The binder covers a largely helical surface of the osmotically inducible protein OsmC from the TACK group, where lysines and arginines lie among hydrophobic side chains. It is a nanobody, numbered sequentially rather than by an antibody scheme. All structures and outcomes here are computed, with nothing measured in a lab.

Target sequence: MTKLHARAKLVENFRVDVDDQRAHAVALDWSLPDGMDMGPSALELCLMSFAGCYGSIFVLTAKKMRFPLKDLEVKVDAVKSEEAGTITEANVDILLDADAAKDRIQRAHKLTVKSCPVGVLFEKAGVKIRYNLRTVKE

Starting nanobody: QVQLQESGGGLVQAGGSLRLSCAASGSSLEDAIVGWYRQAPGKQREFVAISEEVGSDYAGSVKGRFTISRDNAKNTVYLQMNSLEPEDTAVYYCNVFVSFRDYWGQGTQVTVSA

The two are predicted to dock like this:
Amino acid sequence: MTKLHARAKLVENFRVDVDDQRAHAVALDWSLPDGMDMGPSALELCLMSFAGCYGSIFVLTAKKMRFPLKDLEVKVDAVKSEEAGTITEANVDILLDADAAKDRIQRAHKLTVKSCPVGVLFEKAGVKIRYNLRTVKE
Amino acid sequence: QVQLQESGGGLVQAGGSLRLSCAASGSSLEDAIVGWYRQAPGKQREFVAISEEVGSDYAGSVKGRFTISRDNAKNTVYLQMNSLEPEDTAVYYCNVFVSFRDYWGQGTQVTVSA
């Protein structure tokens, strides 16, 4: 069992600094005109978490599969439904540069999706997720 | 919780063969990267072989002599070791990477005499 912690502290107006209680912090804010646009929104941080989760787990999976991974970029684009009040759809675009056969890359992707706890959280919440995996040599 | 039990180690003369087995329980190997590592006394654990279903890879020192295989129906990983050399003497560990975690067996001793 792993315990994880998060804390938010009001700075001013809508700006809130969040931390992991391990000395790592991110500033959150609202956009203009209501906020000062000094950091991502909470929903944007959620998408950043998803992109980071997929990315770091893909790196580990590639290491365990022992194929060279030269570069990786993960973009998450999501749709917030006014009716649902939250994210309902997400598109995950993965661009990678790797010296591996296409089926090994697809295998790493499959293992990453199964192991990505943030992606699993989105799935359990009913978010419809689409993955698009491309290599630089395509 | 994944548990691994190695077997098949022993004493063998140079040029001989051994087959190691690793029985897994608590998770299917279908979604796993499986492998073998070894550790000689006083040395760091080193990579021997991996299998991730669609492909496999080997340390240069064992390539062509060792073959990793798996039987997902029996939830078992194998290492066929041929043309054994005294330098292959080590404790051999089964490794299963699944659900973002590594699991290790207790190890089985392989001793290759000259």

Mutations always belong to the nanobody. Each trial is compared with the baseline, the best design so far.

## Trial 1

Problem: The nanobody's Ile33, in CDR1, rests against target Lys64, Met65 and Leu111, while Asp102 in CDR3 forms a salt bridge with Lys64. What does I33V+D102V do?

Solution: The modelled interaction gets much weaker, and no reliable pose emerges. Shortening a hydrophobic contact and removing a charge pair could each be responsible.

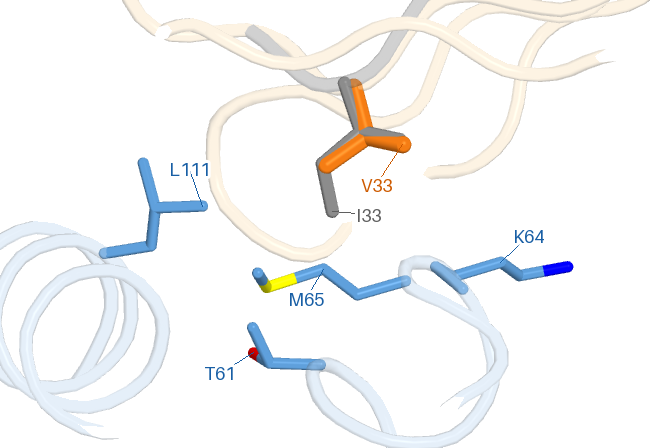
I33V beside Thr61, Lys64, Met65 and Leu111, with the old side chain gray, the new one orange and target residues blue. Here and below, any dashes link polar atoms that lie close in one sampled model; only those that persist from model to model count as bonds in the text.

## Trial 2

Problem: What if I33L+F100M+D102G changes those two positions along with CDR3's Phe100, which touches target Ile57 and Leu60?

Solution: This is expected to be a far weaker binder, with no dependable placement. Leucine keeps isoleucine's size but branches differently, and glycine cannot pair with Lys64; either may matter, as may methionine.

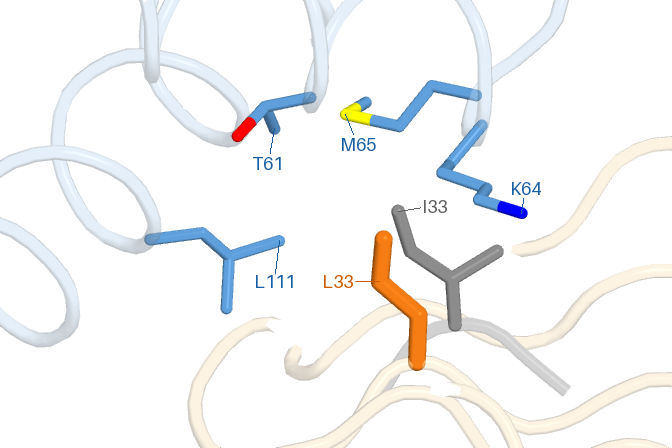
I33L with target Thr61, Lys64, Met65 and Leu111.

## Trial 3

Problem: Ala32 in CDR1 grazes target Arg107. Glu52 in CDR2 contacts target Met65 and pairs with Arg104. How does A32Y+E52I fare?

Solution: It is predicted to impair binding, and the pose is uncertain. Isoleucine cannot form the salt bridge, and tyrosine may crowd the interface.

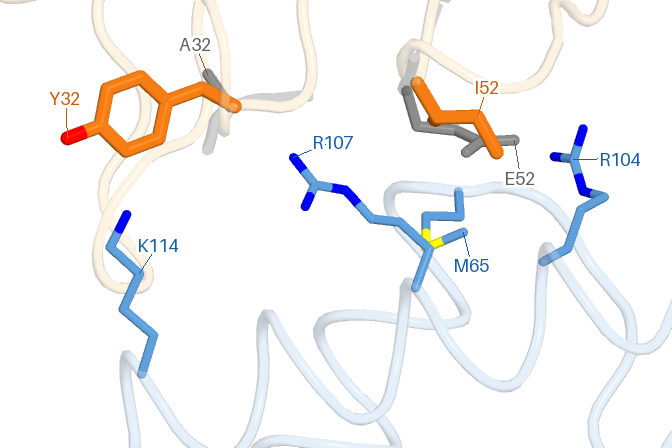
A32Y+E52I with target Met65, Arg104, Arg107 and Lys114.

## Trial 4

Problem: In CDR2, Ile50 lies against target Met65 and Arg66, and Val54 against Asp103, Arg104 and Arg107. What follows from I50Y+V54E?

Solution: The pair is expected to hurt, leaving no trustworthy pose. These sites may prefer compact hydrocarbon side chains, even with arginines nearby.

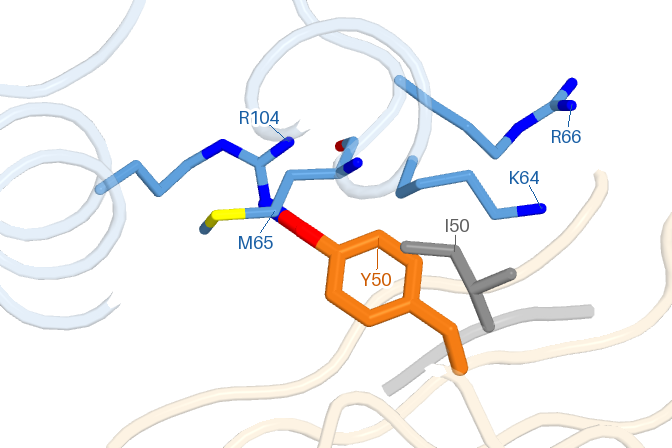
I50Y with target Lys64, Met65, Arg66 and Arg104.

## Trial 5

Problem: In CDR3, Ser99 brushes target Ser115, and Phe100 touches Ile57 and Leu60. What about S99L+F100L?

Solution: The design is predicted to bind much more tightly and becomes the baseline. Leu99 lightly touches Lys114 and Ser115, while Leu100 keeps Ile57 and trades Leu60 for Ser115. The leucines may seat the loop better, though their contributions cannot be separated.

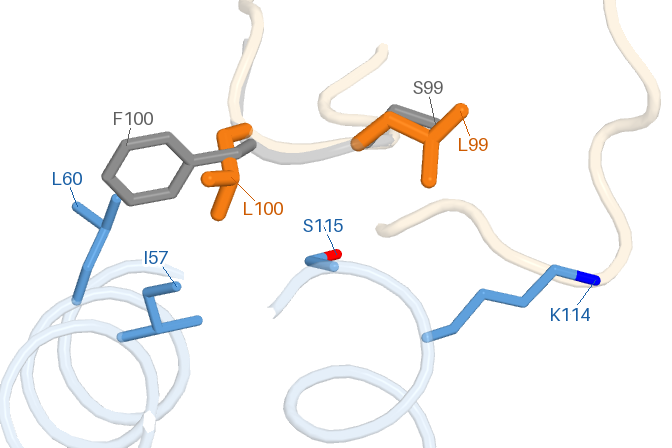
S99L+F100L with target Ile57, Leu60, Lys114 and Ser115.

## Trial 6

Problem: Ile50 meets target Met65 and Arg66, CDR2's Glu53 lies along Arg107 in a salt bridge, and Leu99 skims Lys114 and Ser115. How does I50E+E53Y+L99V compare?

Solution: The modelled interaction gets far weaker, without a settled pose. Putting a charge against Met65 is one plausible cost, and added bulk at 53 is another.

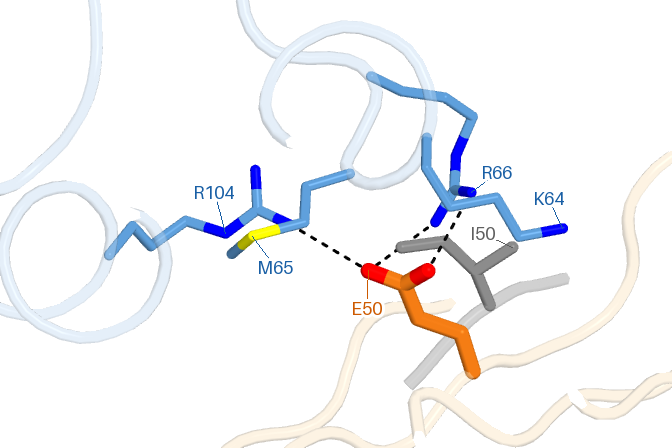
I50E with target Lys64, Met65, Arg66 and Arg104.

## Trial 7

Problem: In CDR3, Phe97 contacts target Leu60 and Lys64, Leu100 contacts Ile57 and Ser115, and Asp102 pairs with Lys64. What does F97L+L100S+D102F bring?

Solution: It is expected to hurt badly, and the nanobody cannot be placed with confidence. The loop probably suffers from shrinking two hydrophobic side chains while losing its acidic partner for Lys64.

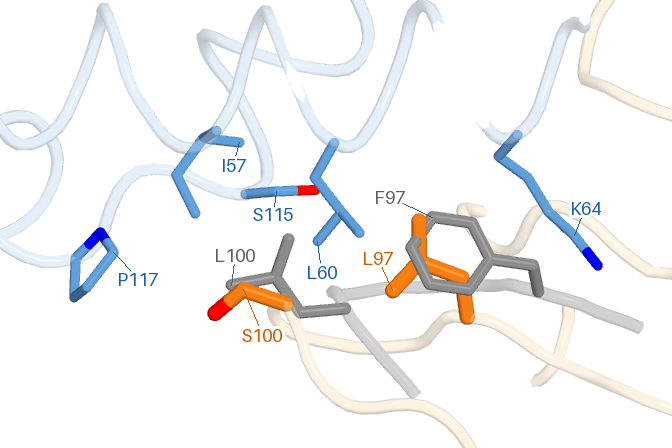
F97L+L100S with target Ile57, Leu60, Lys64, Ser115 and Pro117.

## Trial 8

Problem: What happens when A32Y+D102Y replaces Ala32, at the edge of target Arg107, and Asp102, the partner of Lys64?

Solution: The design is predicted to bind much more weakly, with no reliable pose. Both positions have figured in earlier setbacks, so crowding and the missing charge remain candidate explanations.

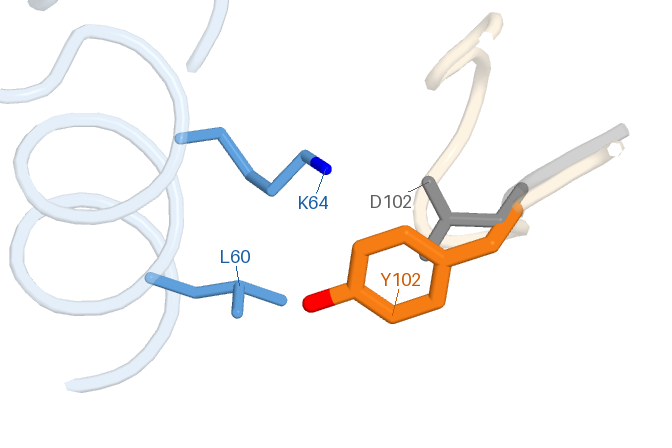
D102Y with target Leu60 and Lys64.

## Trial 9

Problem: In CDR2, Glu53 pairs with target Arg107 and Asp57 with Arg66. CDR3's Arg101 has no lasting target contact. What is the effect of E53G+D57V+R101I?

Solution: It is predicted to improve binding, and all three mutations enter the baseline. Gly53 only grazes Arg107, Val57 rests against Arg66, Ile101 makes no steady contact, and Glu52 loses its packing against Arg107. The contacts do not explain a gain despite two lost salt bridges; glycine may let the loop settle differently.

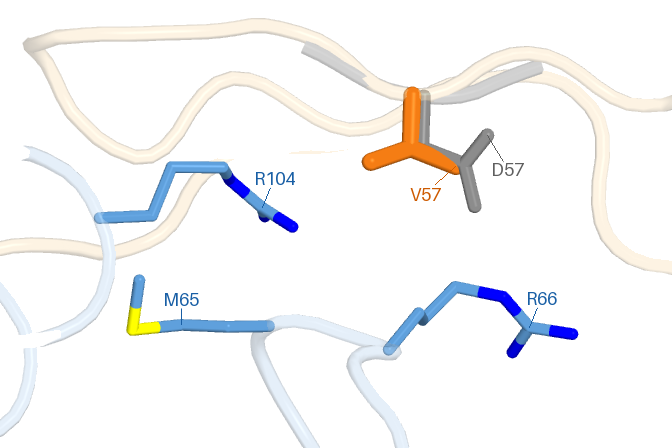
D57V with target Met65, Arg66 and Arg104.

## Trial 10

Problem: Glu52 touches target Met65, pairs with Arg104 and has a backbone hydrogen bond to Arg107. Leu100 meets Ile57 and Ser115. How does E52L+L100W fare?

Solution: A much weaker binder is expected. Leu52 keeps those neighbours but loses the salt bridge, and Trp100 also reaches Pro117. The nanobody's Ala32 and Ser56 gain backbone hydrogen bonds to Arg107 and Arg104, respectively. These additions apparently cannot offset the lost charge or tryptophan's bulk.

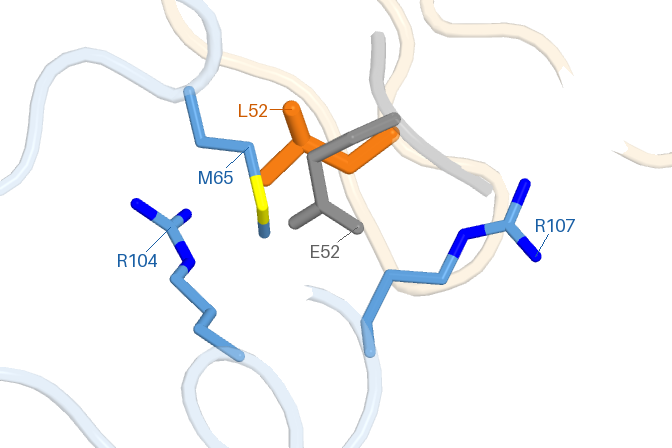
E52L with target Met65, Arg104 and Arg107.

## Trial 11

Problem: CDR1's Asp31 lies against target Lys114 in a salt bridge, and Ile33 sits among Lys64, Met65 and Leu111. What does D31E+I33Y do?

Solution: Binding is predicted to be severely impaired, and the pose becomes uncertain. Glutamate preserves the charge, so its extra length or the size of tyrosine may be the difficulty.

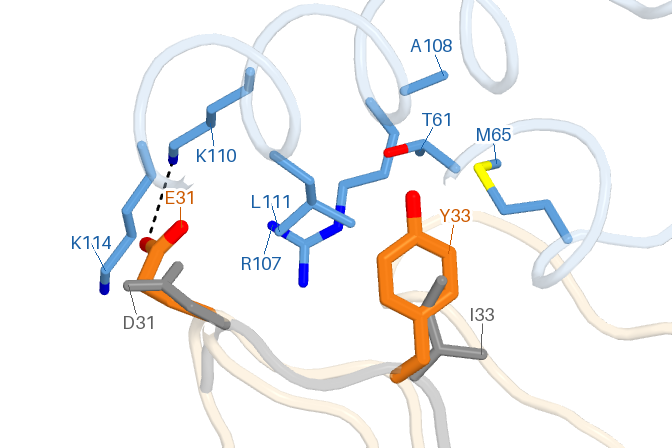
D31E+I33Y with target residues including Met65, Lys110, Leu111 and Lys114.

## Trial 12

Problem: In CDR1, Glu30 has a backbone hydrogen bond to target Arg107, which Ala32 just reaches. What comes of E30F+A32D?

Solution: The modelled interaction gets weaker. Phe30 loses the hydrogen bond and only brushes Arg107. Asp32 pairs with Lys114 and Leu99 settles against that lysine, but Asp31 loses its hold on it. The new salt bridge seems merely to replace an existing one.

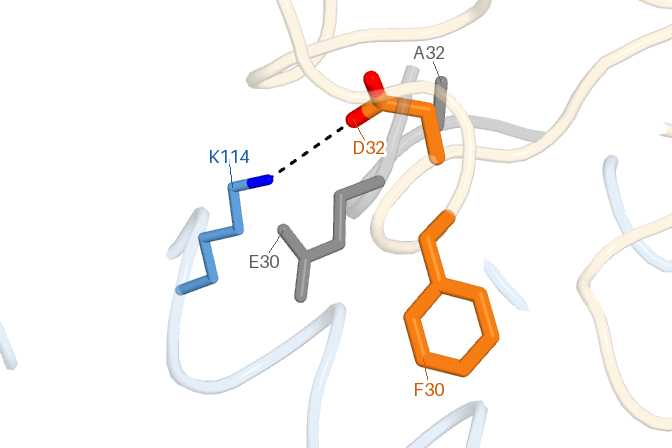
E30F+A32D with target Lys114.

## Trial 13

Problem: Glu52 engages target Met65, Arg104 and Arg107, while Gly53 skims Arg107. What about E52Q+G53Q?

Solution: These mutations are expected to hurt greatly. Gln52 keeps Met65 and the backbone bond to Arg107 but loses the Arg104 salt bridge, and Gln53 adds no firm contact. Glutamine is nearly glutamate's shape, which points to charge, although losing glycine may also count.

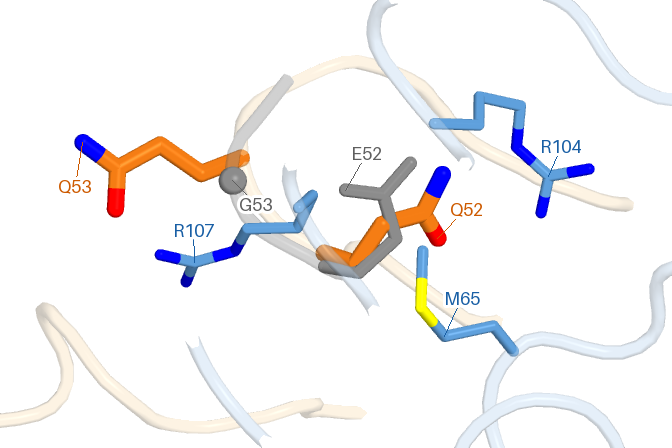
E52Q+G53Q with target Met65, Arg104 and Arg107.

## Trial 14

Problem: How does D31G+I33M affect CDR1, where Asp31 pairs with target Lys114 and Ile33 touches Lys64, Met65 and Leu111?

Solution: The nanobody is predicted to bind far more weakly. Gly31 only grazes Arg107, Leu111 and Lys114, Met33 loses Leu111, and Val54 loses Arg104. Giving up both a salt bridge and hydrophobic packing probably loosens the fit.

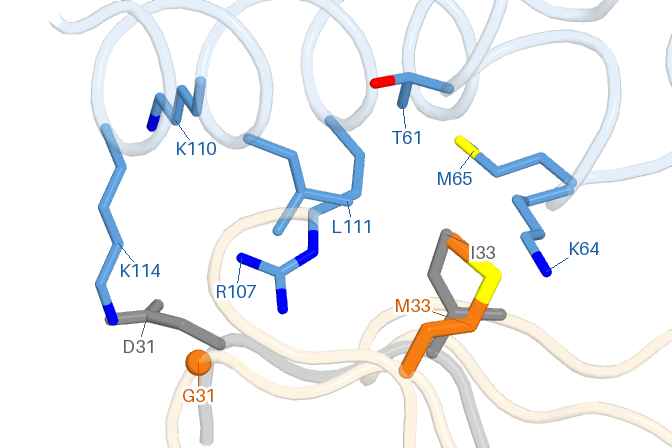
D31G+I33M with target residues including Lys64, Met65, Leu111 and Lys114.

## Trial 15

Problem: With Asp31 paired to target Lys114 and Gly53 at the fringe of Arg107, what does D31N+G53W change?

Solution: It is expected to be a weaker binder. Asn31 still touches Lys114 but has no salt bridge, and Trp53 lies against Arg107. The added contact apparently fails to repay the loss of charge or of glycine's flexibility.

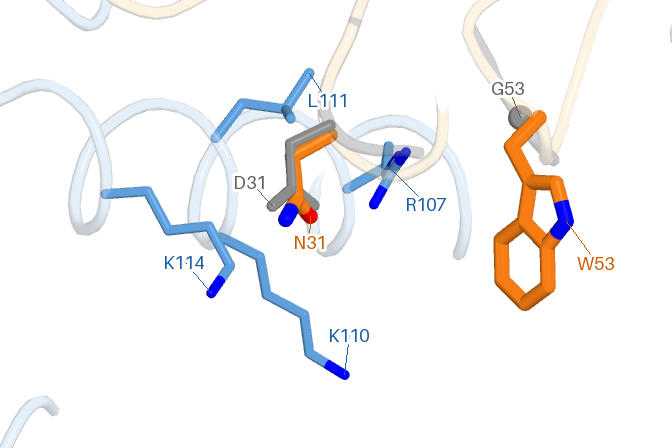
D31N+G53W with target Arg107, Lys110, Leu111 and Lys114.

## Trial 16

Problem: Val57 rests against target Arg66, Leu99 brushes Lys114 and Ser115, and Asp102 pairs with Lys64. How does V57I+L99K+D102P compare?

Solution: The modelled interaction gets much weaker. Ile57 leaves Arg66 and just reaches Arg104, Lys99 keeps the light contacts, and Pro102 has no steady partner. The lost salt bridge and a new positive charge near Lys114 are plausible causes.

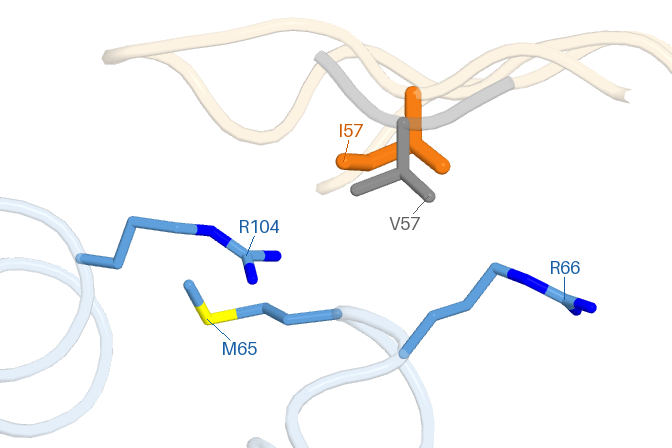
V57I with target Met65, Arg66 and Arg104.

## Trial 17

Problem: Glu52 engages target Met65, Arg104 and Arg107, while Gly55, also in CDR2, has no consistent contact. What does E52D+G55A do?

Solution: The pair is expected to help and joins the baseline. Asp52 keeps the Met65 contact, the Arg104 salt bridge and the backbone bond to Arg107, while Ala55 now touches Arg104. The shorter acid, the added methyl group or both may make the fit snugger.

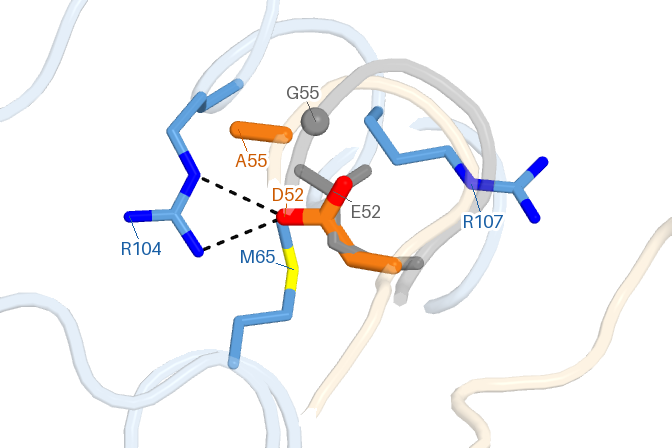
E52D+G55A with target Met65, Arg104 and Arg107.

## Trial 18

Problem: Asp52 engages target Met65, Arg104 and Arg107, Phe97 touches Leu60 and Lys64, and Asp102 pairs with Lys64. What follows from D52Y+F97L+D102E?

Solution: The design is predicted to bind far more weakly, with no dependable pose. Tyrosine removes the acid facing Arg104 and leucine removes an aromatic ring, so glutamate's greater length cannot be singled out.

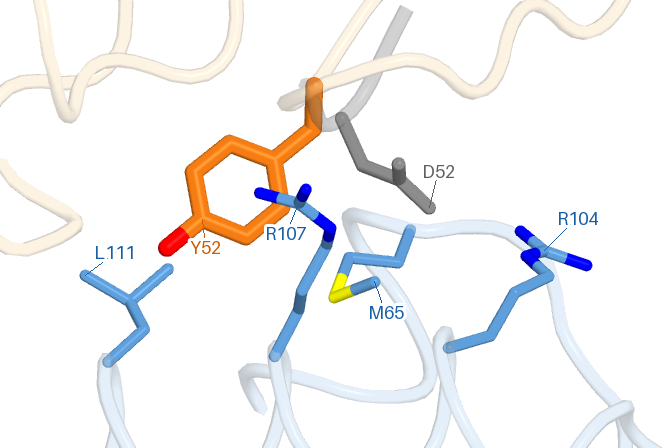
D52Y with target Met65, Arg104, Arg107 and Leu111.

## What the predictions favor

The best design comes from trial 17 and carries E52D+E53G+G55A+D57V+S99L+F100L+R101I. Its interface is confidently modelled, and it is predicted to bind much more tightly than the starting nanobody.

Final nanobody: QVQLQESGGGLVQAGGSLRLSCAASGSSLEDAIVGWYRQAPGKQREFVAISDGVASVYAGSVKGRFTISRDNAKNTVYLQMNSLEPEDTAVYYCNVFVLLIDYWGQGTQVTVSA

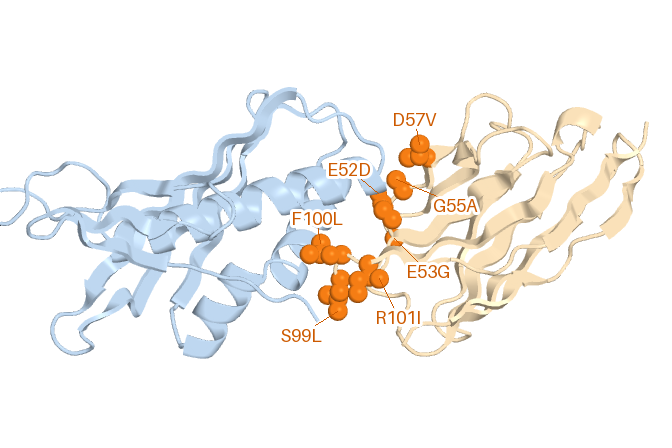
The whole final complex, with the target pale blue, the binder pale orange and side chains that differ from the start as orange spheres.

Every trial combines mutations, so preferences at single positions are inferences. The predictions favor acids at three nanobody positions: Asp31 facing target Lys110 and Lys114, Asp52 facing Arg104, and Asp102 facing Lys64. Every trial that removes one of these charges fares worse. The salt bridges from positions 53 and 57, however, appear dispensable.

Hydrophobic side chains carry much of the rest. The predictions favor nanobody Ile33 against target Lys64, Met65 and Leu111, Ile50 against Met65 and Arg66, and framework Phe47 against Arg66. In CDR3, they favor Phe97 against Leu60 and Lys64, and Leu100 against Ile57 and Ser115, with leucine at 99. In CDR2, small residues suit the stretch facing Arg104 and Arg107: Gly53, Val54 and Ala55. Glu30 adds a backbone hydrogen bond to Arg107.

The changes to avoid, by these predictions, are neutralizing the three acids, replacing Ile33 even with a similar residue, adding charge at 50 or 54, and putting large aromatic side chains at 32, 50, 52 or 53.